# Shaping a minibinder against a CheW-like domain

The starting design is a 63-residue minibinder that lays its first and third helices, and a loop, against a CheW-like domain-containing protein from Ferroacidibacillus organovorans.

Target sequence: MKCVTFRLGTEVYGLPVDAVRSIERLAKIRAVPCSPPHVLGIMNLRGVVTSVSDLHTVFSMEKCEQTEESRLLILADTAFLIDEALDVLDVNVEDIRAQEGQPEVISGVLQHSKDLIAILSPEQLVEQL

Starting design: PSEEEREEEARRFFLIFMEALRELGFDVDEDDEDEFYELFREQGGDYGRLIEILINLFRERNQ

Backbone model:
Amino acid sequence: MKCVTFRLGTEVYGLPVDAVRSIERLAKIRAVPCSPPHVLGIMNLRGVVTSVSDLHTVFSMEKCEQTEESRLLILADTAFLIDEALDVLDVNVEDIRAQEGQPEVISGVLQHSKDLIAILSPEQLVEQL
Amino acid sequence: PSEEEREEEARRFFLIFMEALRELGFDVDEDDEDEFYELFREQGGDYGRLIEILINLFRERNQ
Repeated sequence: MKCVTFRLGTEVYGLPVDAVRSIERLAKIRAVPCSPPHVLGIMNLRGVVTSVSDLHTVFSMEKCEQTEESRLLILADTAFLIDEALDVLDVNVEDIRAQEGQPEVISGVLQHSKDLIAILSPEQLVEQL
Repeated sequence: PSEEEREEEARRFFLIFMEALRELGFDVDEDDEDEFYELFREQGGDYGRLIEILINLFRERNQ
């Protein structure tokens, strides 16, 4: 299967390519009051109002500064801020290994080259919002 | 807080959301504001989900 890989801090994550509608550059984001902690605000994605969430907060990681490498992963009706988009990889599903005590949002872990990639469940990721 | 204080806070939150939409380039007319405000008021004590409701309502209106 093909996976979109991306970086959050020093960690590498993957999502099935079919779950990612597009990868966008940062756009203007406006914070709105009373939003959940993981929501950065709203944006205009080609005429469609879209909420933007920070995956660092979703995974209880320290937030990182936005840079020129920052991107938005578009899944269904929600955008996720990531630190860097990486390669699309062809992976054998058999190489993805479940780990004891893993969160439901993580389907398994894959060793690729020198990186340990956490493969996410798109359904569980959206459900946690 | 009194009912009057809650109403003022609700109106203030709502106006900030409407301004954010306008700053992002969305067209928000006065009739849409009144409708959005009534929906916002009905959510009273759970503002956390109101953003999702307002986003969905606005998308439906601007199909």

The binder's F17, L21, L24, F26, I55 and F58 cover a largely hydrophobic strand surface around target I42 and V49. Binder F13, I16 and Y47 meet the target loop at P33 and C34, while binder E23 and R59 form salt bridges with target R30 and D77. However plausible they seem, all structures and binding effects here are computed predictions, not measurements. Mutations always refer to the binder.

## I16H/F58Y

What happens when two hydrophobic contacts become more polar? Predicted affinity rises sharply. H16, in the first helix, still touches target P33, and Y58, in the third, still touches target V49. Elsewhere, binder A20 gains target I42 and binder Y47 hydrogen-bonds to the backbone of target C34, though other contacts lapse. These shifts do little to explain so large a gain. This variant becomes the running best.

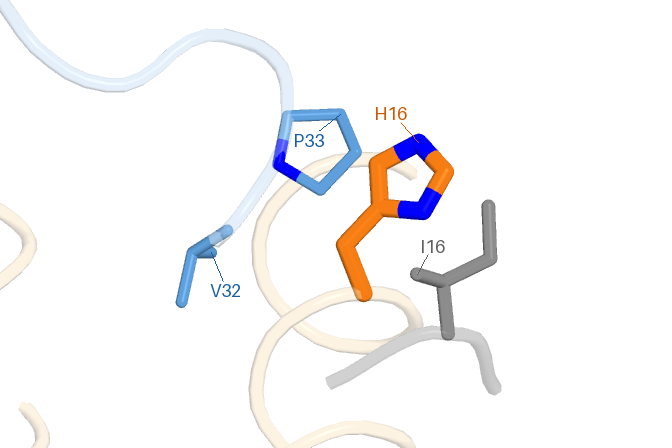
I16H beside target V32 and P33, with the old side chain gray, the new one orange and target residues blue. Dashes in these pictures mark polar contacts in a single prediction; the text follows the consensus of the predictions, so the two can differ.

## F26Y/Y47T

How about adding a hydroxyl in the loop and trading a third-helix ring for threonine? The predicted effect is strongly negative. Y26 gains hydrogen bonds to target N44, G47 and V49 but stops packing on G47 and V48. T47 only grazes the target loop that tyrosine packed against and bonded to. The new bonds apparently cannot cover the losses.

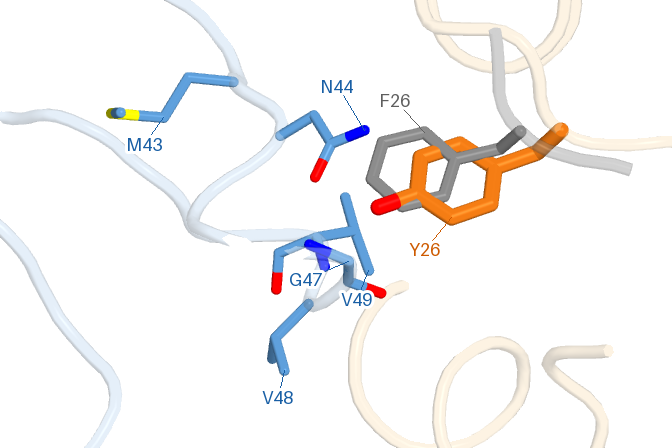
F26Y with target N44, G47, V48 and V49.

## H16W/L24Q/I51F

What do two larger rings and a glutamine do? This variant is far inferior by the score. W16 keeps target P33, Q24 adds a backbone bond to target N44 but loses K28, and F51 trades target V32 for P36. The binder shifts, and its Y47 loses its hydrogen bonds. Added bulk or polarity beside target I42 may be responsible.

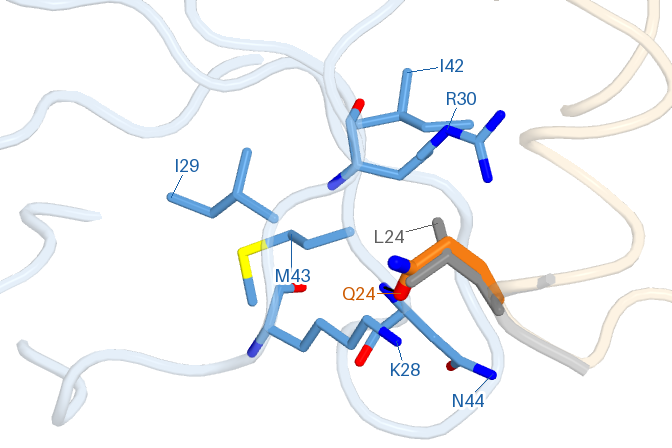
L24Q among target K28, R30, I42, M43 and N44.

## E8R/F17L

What follows from a charge reversal and a smaller hydrophobe in the first helix? The modelled interaction gets much weaker. Position 8 has no steady target contact either way. L17 reaches target V32 and I42 as phenylalanine did, but probably fills the space less well, and binder L24, F26 and Y47 each lose a contact.

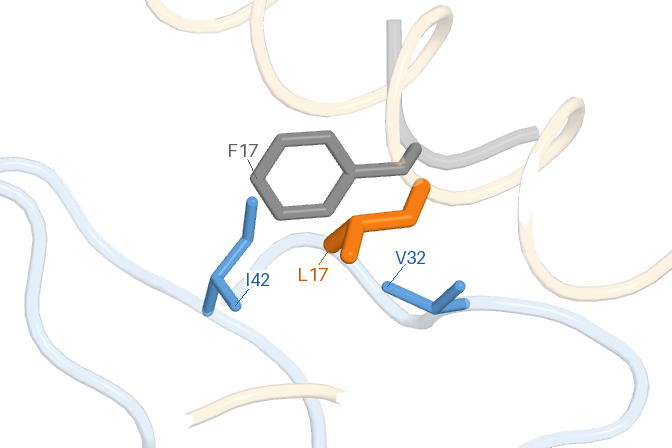
F17L against target V32 and I42.

## F13Y/L21I/Y58V

Suppose one ring gains a hydroxyl while two other side chains become beta-branched? The combination is expected to hurt. Y13 adds a hydrogen bond to target S35. However, I21 keeps target I42 while losing V49, and V58 offers that same valine a much smaller partner. Thinner cover there is a plausible cause.

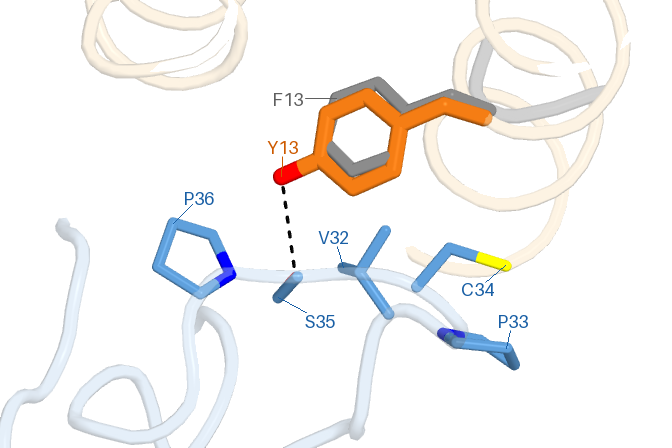
F13Y along the target loop from V32 to P36.

## F17L/E23D

How does leucine at 17 fare alongside a shorter acid? Predicted affinity falls steeply. D23 preserves the salt bridge to target R30, and L17 still meets target V32 and I42, but binder F26 loses target V48 and binder Y47 loses C34. Both variants containing F17L do badly, which suggests that the ring matters, although neither isolates it.

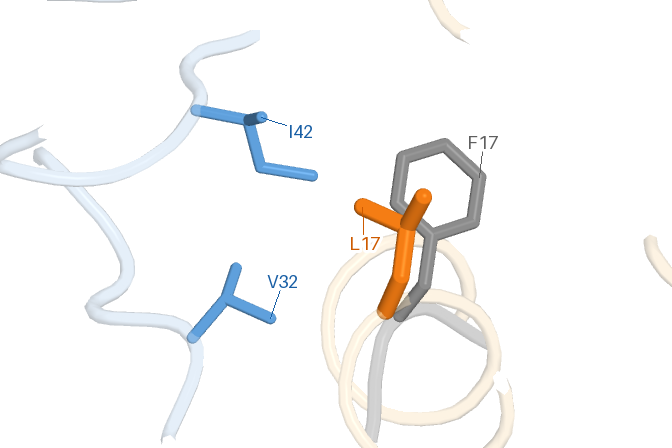
F17L beside target V32 and I42.

## F13T/H16R/L21A

What if the first helix takes two smaller residues and an arginine? The predicted effect is heavily negative, and the binder cannot be placed reliably. F13 had covered target V32, C34 and S35, H16 had touched P33, and L21 had covered I42 and V49. Presumably too much hydrophobic surface disappears at once.

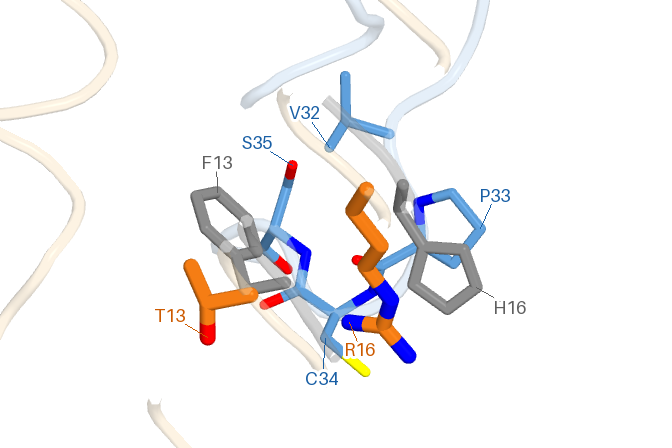
F13T and H16R laid onto the earlier design's pose, near target V32, P33, C34 and S35.

## L21K/F26Y/Q63I

Where do a lysine, a tyrosine and a hydrophobic final residue leave us? They are expected to hurt greatly, and the binding position becomes uncertain. Lysine would bring charge to the nonpolar target I42 and V49, a likely penalty. The changes also touch binder F26's packing site and Q63, which bonded to the backbone of target G47 and V49.

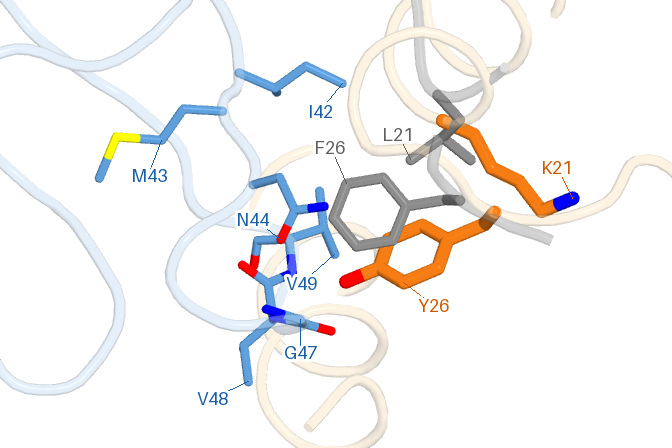
F26Y and L21K laid onto the earlier design's pose, by target I42, N44, G47 and V49.

## Y47I/Q63R

What comes of replacing two hydrogen-bonding residues with isoleucine and arginine? The modelled interaction gets weaker. I47 merely brushes target C34 and P36, without tyrosine's backbone bonds, and R63 finds no lasting partner where glutamine bonded to target G47 and V49. Binder I51 also loses target V32 and I42. Small gains elsewhere seem not to compensate.

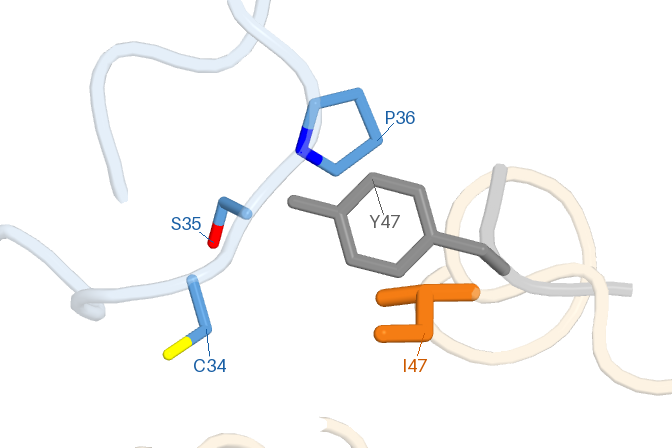
Y47I facing target C34, S35 and P36.

## F13L/L24P

How does the first helix respond to leucine at 13 and proline at 24? The variant is markedly inferior by the score. The binder adopts a different pose, where neither residue holds the target. L24 had packed among target K28, R30, I42 and M43 and made a backbone bond to N44. Proline lacks a backbone NH and may distort the helix.

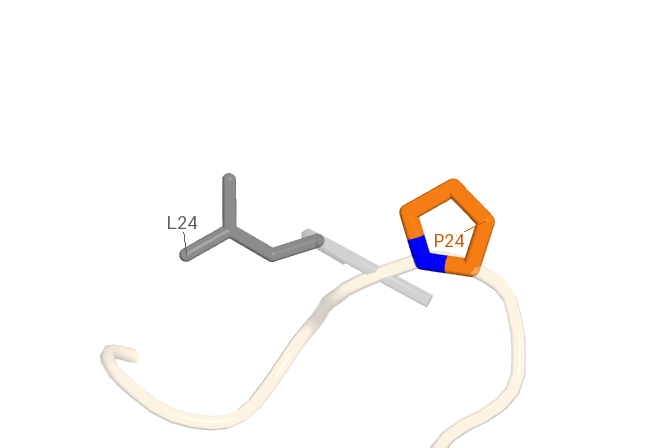
L24P with the old binder laid onto the new pose, where no target residue is near enough to draw.

## F13Y/Y47K

What about tyrosine at 13 together with lysine at 47? The predicted effect is positive. Y13 adds packing on target P33 and a hydrogen bond to S35. K47 gives up tyrosine's contacts, while binder R49 gains bonds to the backbone of target E127 and L129. So tyrosine at 47 is dispensable in this setting, and F13Y's earlier showing may reflect its companions. Both mutations enter the running best.

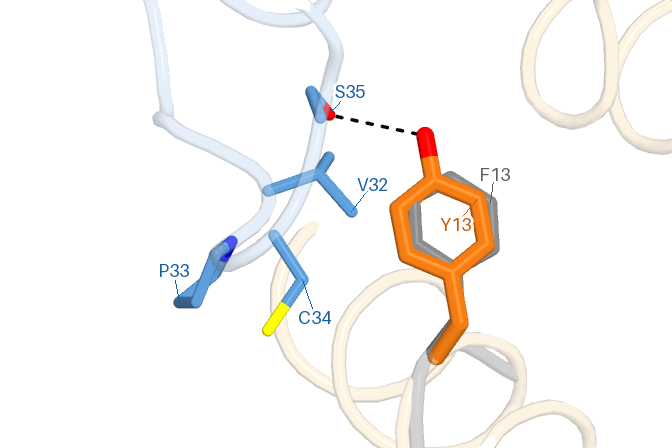
F13Y with target V32, P33, C34 and S35.

## I51R/I55L

What happens when the third helix exchanges two isoleucines for arginine and leucine? Predicted affinity falls a long way. R51 bonds to target S51 and keeps V39 but abandons V32 and I42. L55 retains only target V49. Both positions thus release target I42, and a charge probably suits this greasy surface poorly.

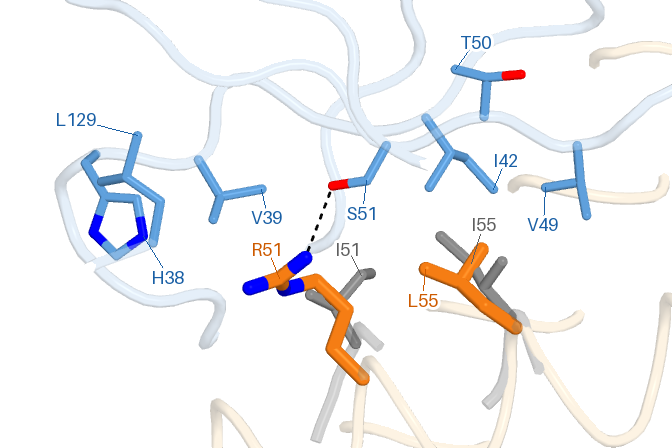
I51R and I55L near target V39, I42, V49 and S51.

## A20G/Q63E

What is the effect of one methyl group fewer and an acidic final residue? It is expected to hurt substantially. G20 hardly reaches target I42, where alanine packed, and binder Y13 and F17 lose contacts too. E63 has no steady partner, but glutamine was only grazing the target in this running best. Glycine, which also destabilizes helices, is the likelier culprit.

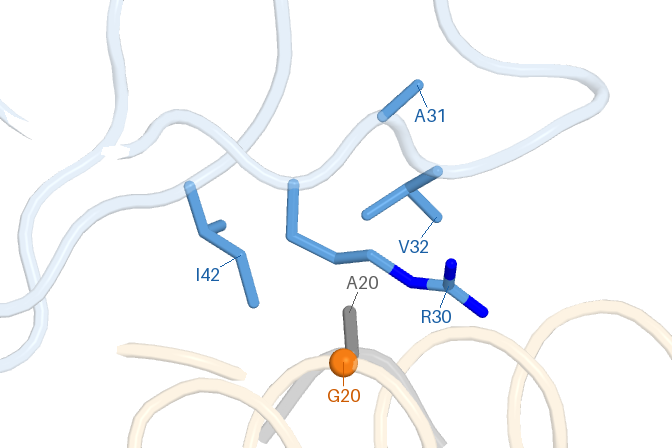
A20G beside target R30, V32 and I42.

## Y13F/H16D/E52F

Now suppose 13 returns to phenylalanine, 16 becomes acidic and 52 becomes aromatic? The modelled interaction gets stronger. F13 loses its hold on target S35 but keeps V32, P33 and C34, and D16 still touches P33. Where glutamate just skimmed target S51, F52 packs on V39 and L129. That added hydrophobic contact is an appealing explanation, though it is not tested alone. All three mutations pass into the running best.

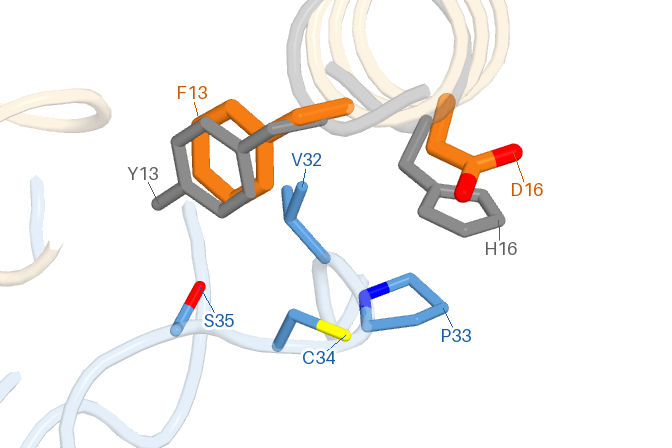
Y13F and H16D along target V32, P33, C34 and S35.

## F13L/G25A/F52L

How do two leucines and an alanine in the loop compare? They are far inferior by the score. L13 slides to target C34 and S35, leaving V32 and P33. L52 loses target V39 and L129, and A25 loses glycine's faint touch on target N44. Leucine seems to lack the rings' reach, and alanine may also strain the loop.

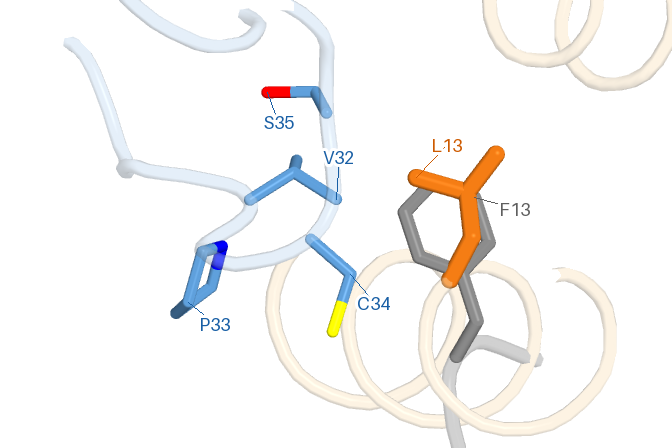
F13L next to target V32, P33, C34 and S35.

## A20R/L24H

What do arginine and histidine do on neighboring turns of the first helix? The predicted effect is severely negative, with no dependable placement of the binder. A20 and L24 both packed on target I42. Larger polar groups plausibly crowd that spot and bring unfavorable charge close to target R30.

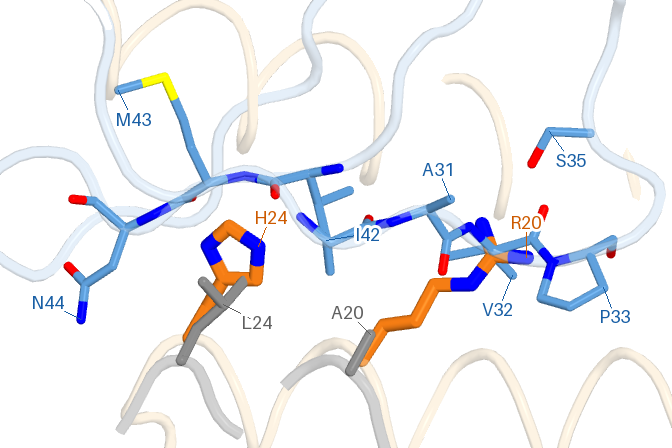
L24H and A20R laid onto the earlier design's pose, near target R30, I42, M43 and N44.

## L21Y/Y58W

What if two side chains around target V49 grow? Predicted affinity falls. Y21 keeps that valine but loses target I42, and W58 scarcely touches the valine. Binder R59 gains contacts with target V48 and T50, while binder F26, F52 and Q63 each lose one. The bigger rings apparently fit less closely.

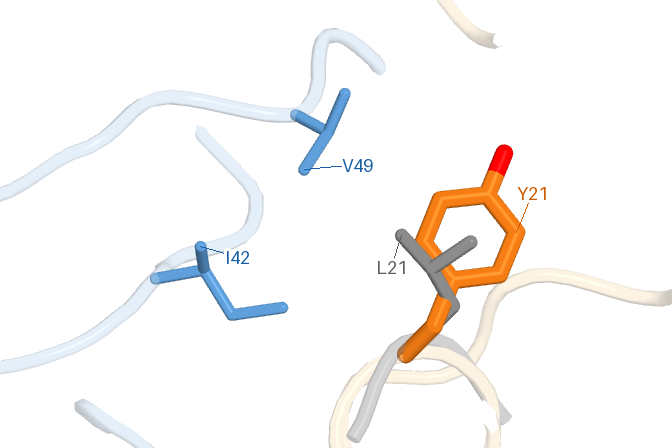
L21Y by target I42 and V49.

## D16A/A20L

What results from shrinking 16 and enlarging 20? The modelled interaction gets considerably weaker. A16 is nearly out of reach of target P33. L20 meets target R30 and V32 instead of I42, and binder L21 and E23 lose contacts. Leucine may wedge the helix away. With the glycine and arginine variants, this suggests that alanine is the size that fits.

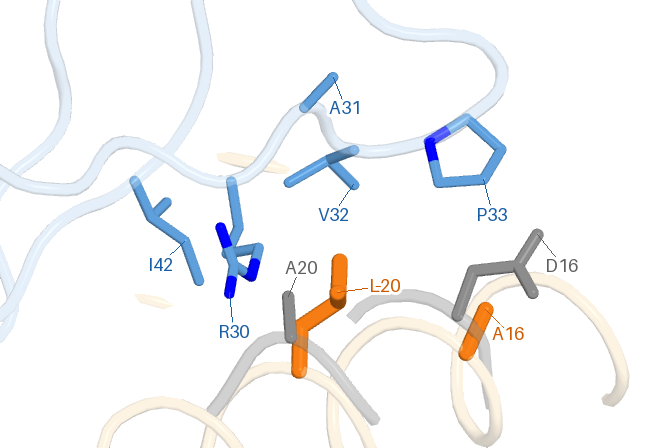
A20L and D16A near target R30, V32, P33 and I42.

## L50K/I51M

How do lysine and methionine behave side by side in the third helix? They are expected to hurt badly. K50 bonds to the backbone of target C34 and packs on P36, where leucine had no steady contact. M51 keeps target V32 and I42 and adds V39, though binder F13, E23 and F52 each lose a contact. The contacts alone do not explain the size of the drop; L50 may support the binder's own fold.

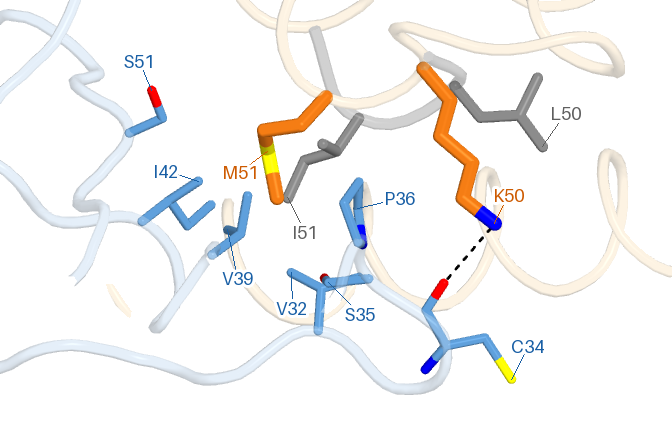
I51M and L50K among target V32, C34, P36, V39 and I42.

## What this target wants

The overall best is the Y13F/H16D/E52F variant, which differs from the start by I16D/Y47K/E52F/F58Y. Its predicted affinity is far higher than the start's, and its interface is modelled with confidence.

Final design: PSEEEREEEARRFFLDFMEALRELGFDVDEDDEDEFYELFREQGGDKGRLIFILINLYRERNQ

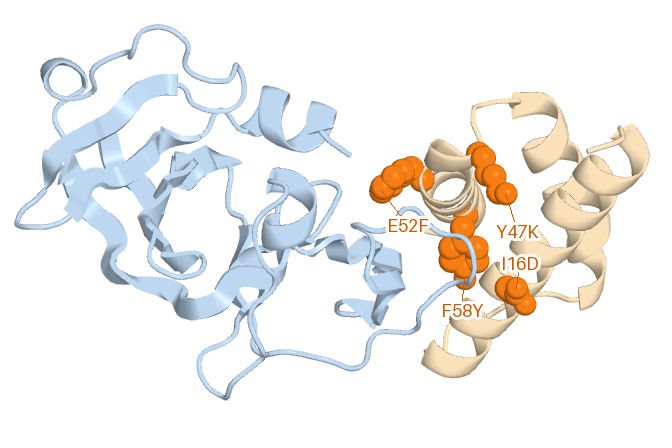
The whole final complex, with the target pale blue, the binder pale orange and side chains that differ from the start as orange spheres.

The predictions favor close hydrophobic cover over target V32, I42 and V49. On the binder, that means phenylalanine at 17 and 26, alanine at 20, leucine at 21 and 24, isoleucine at 51 and 55, and tyrosine at 58. They also favor phenylalanine or tyrosine at 13 against the target's P33 loop, and phenylalanine at 52 reaching target V39 and L129.

Polar residues fit around the rim. Binder E23 and R59 pair with target R30 and D77, binder R49 and Q63 bond to target backbone, and positions 16 and 47 can carry charge.

Since every variant combines mutations, individual assignments remain inferences. Still, the predictions argue against charge in the hydrophobic center, smaller replacements for the contacting rings, extra bulk at 20 or 21, and glycine or proline in the first helix's contact face. An extra hydrogen bond seldom appears to repay lost packing.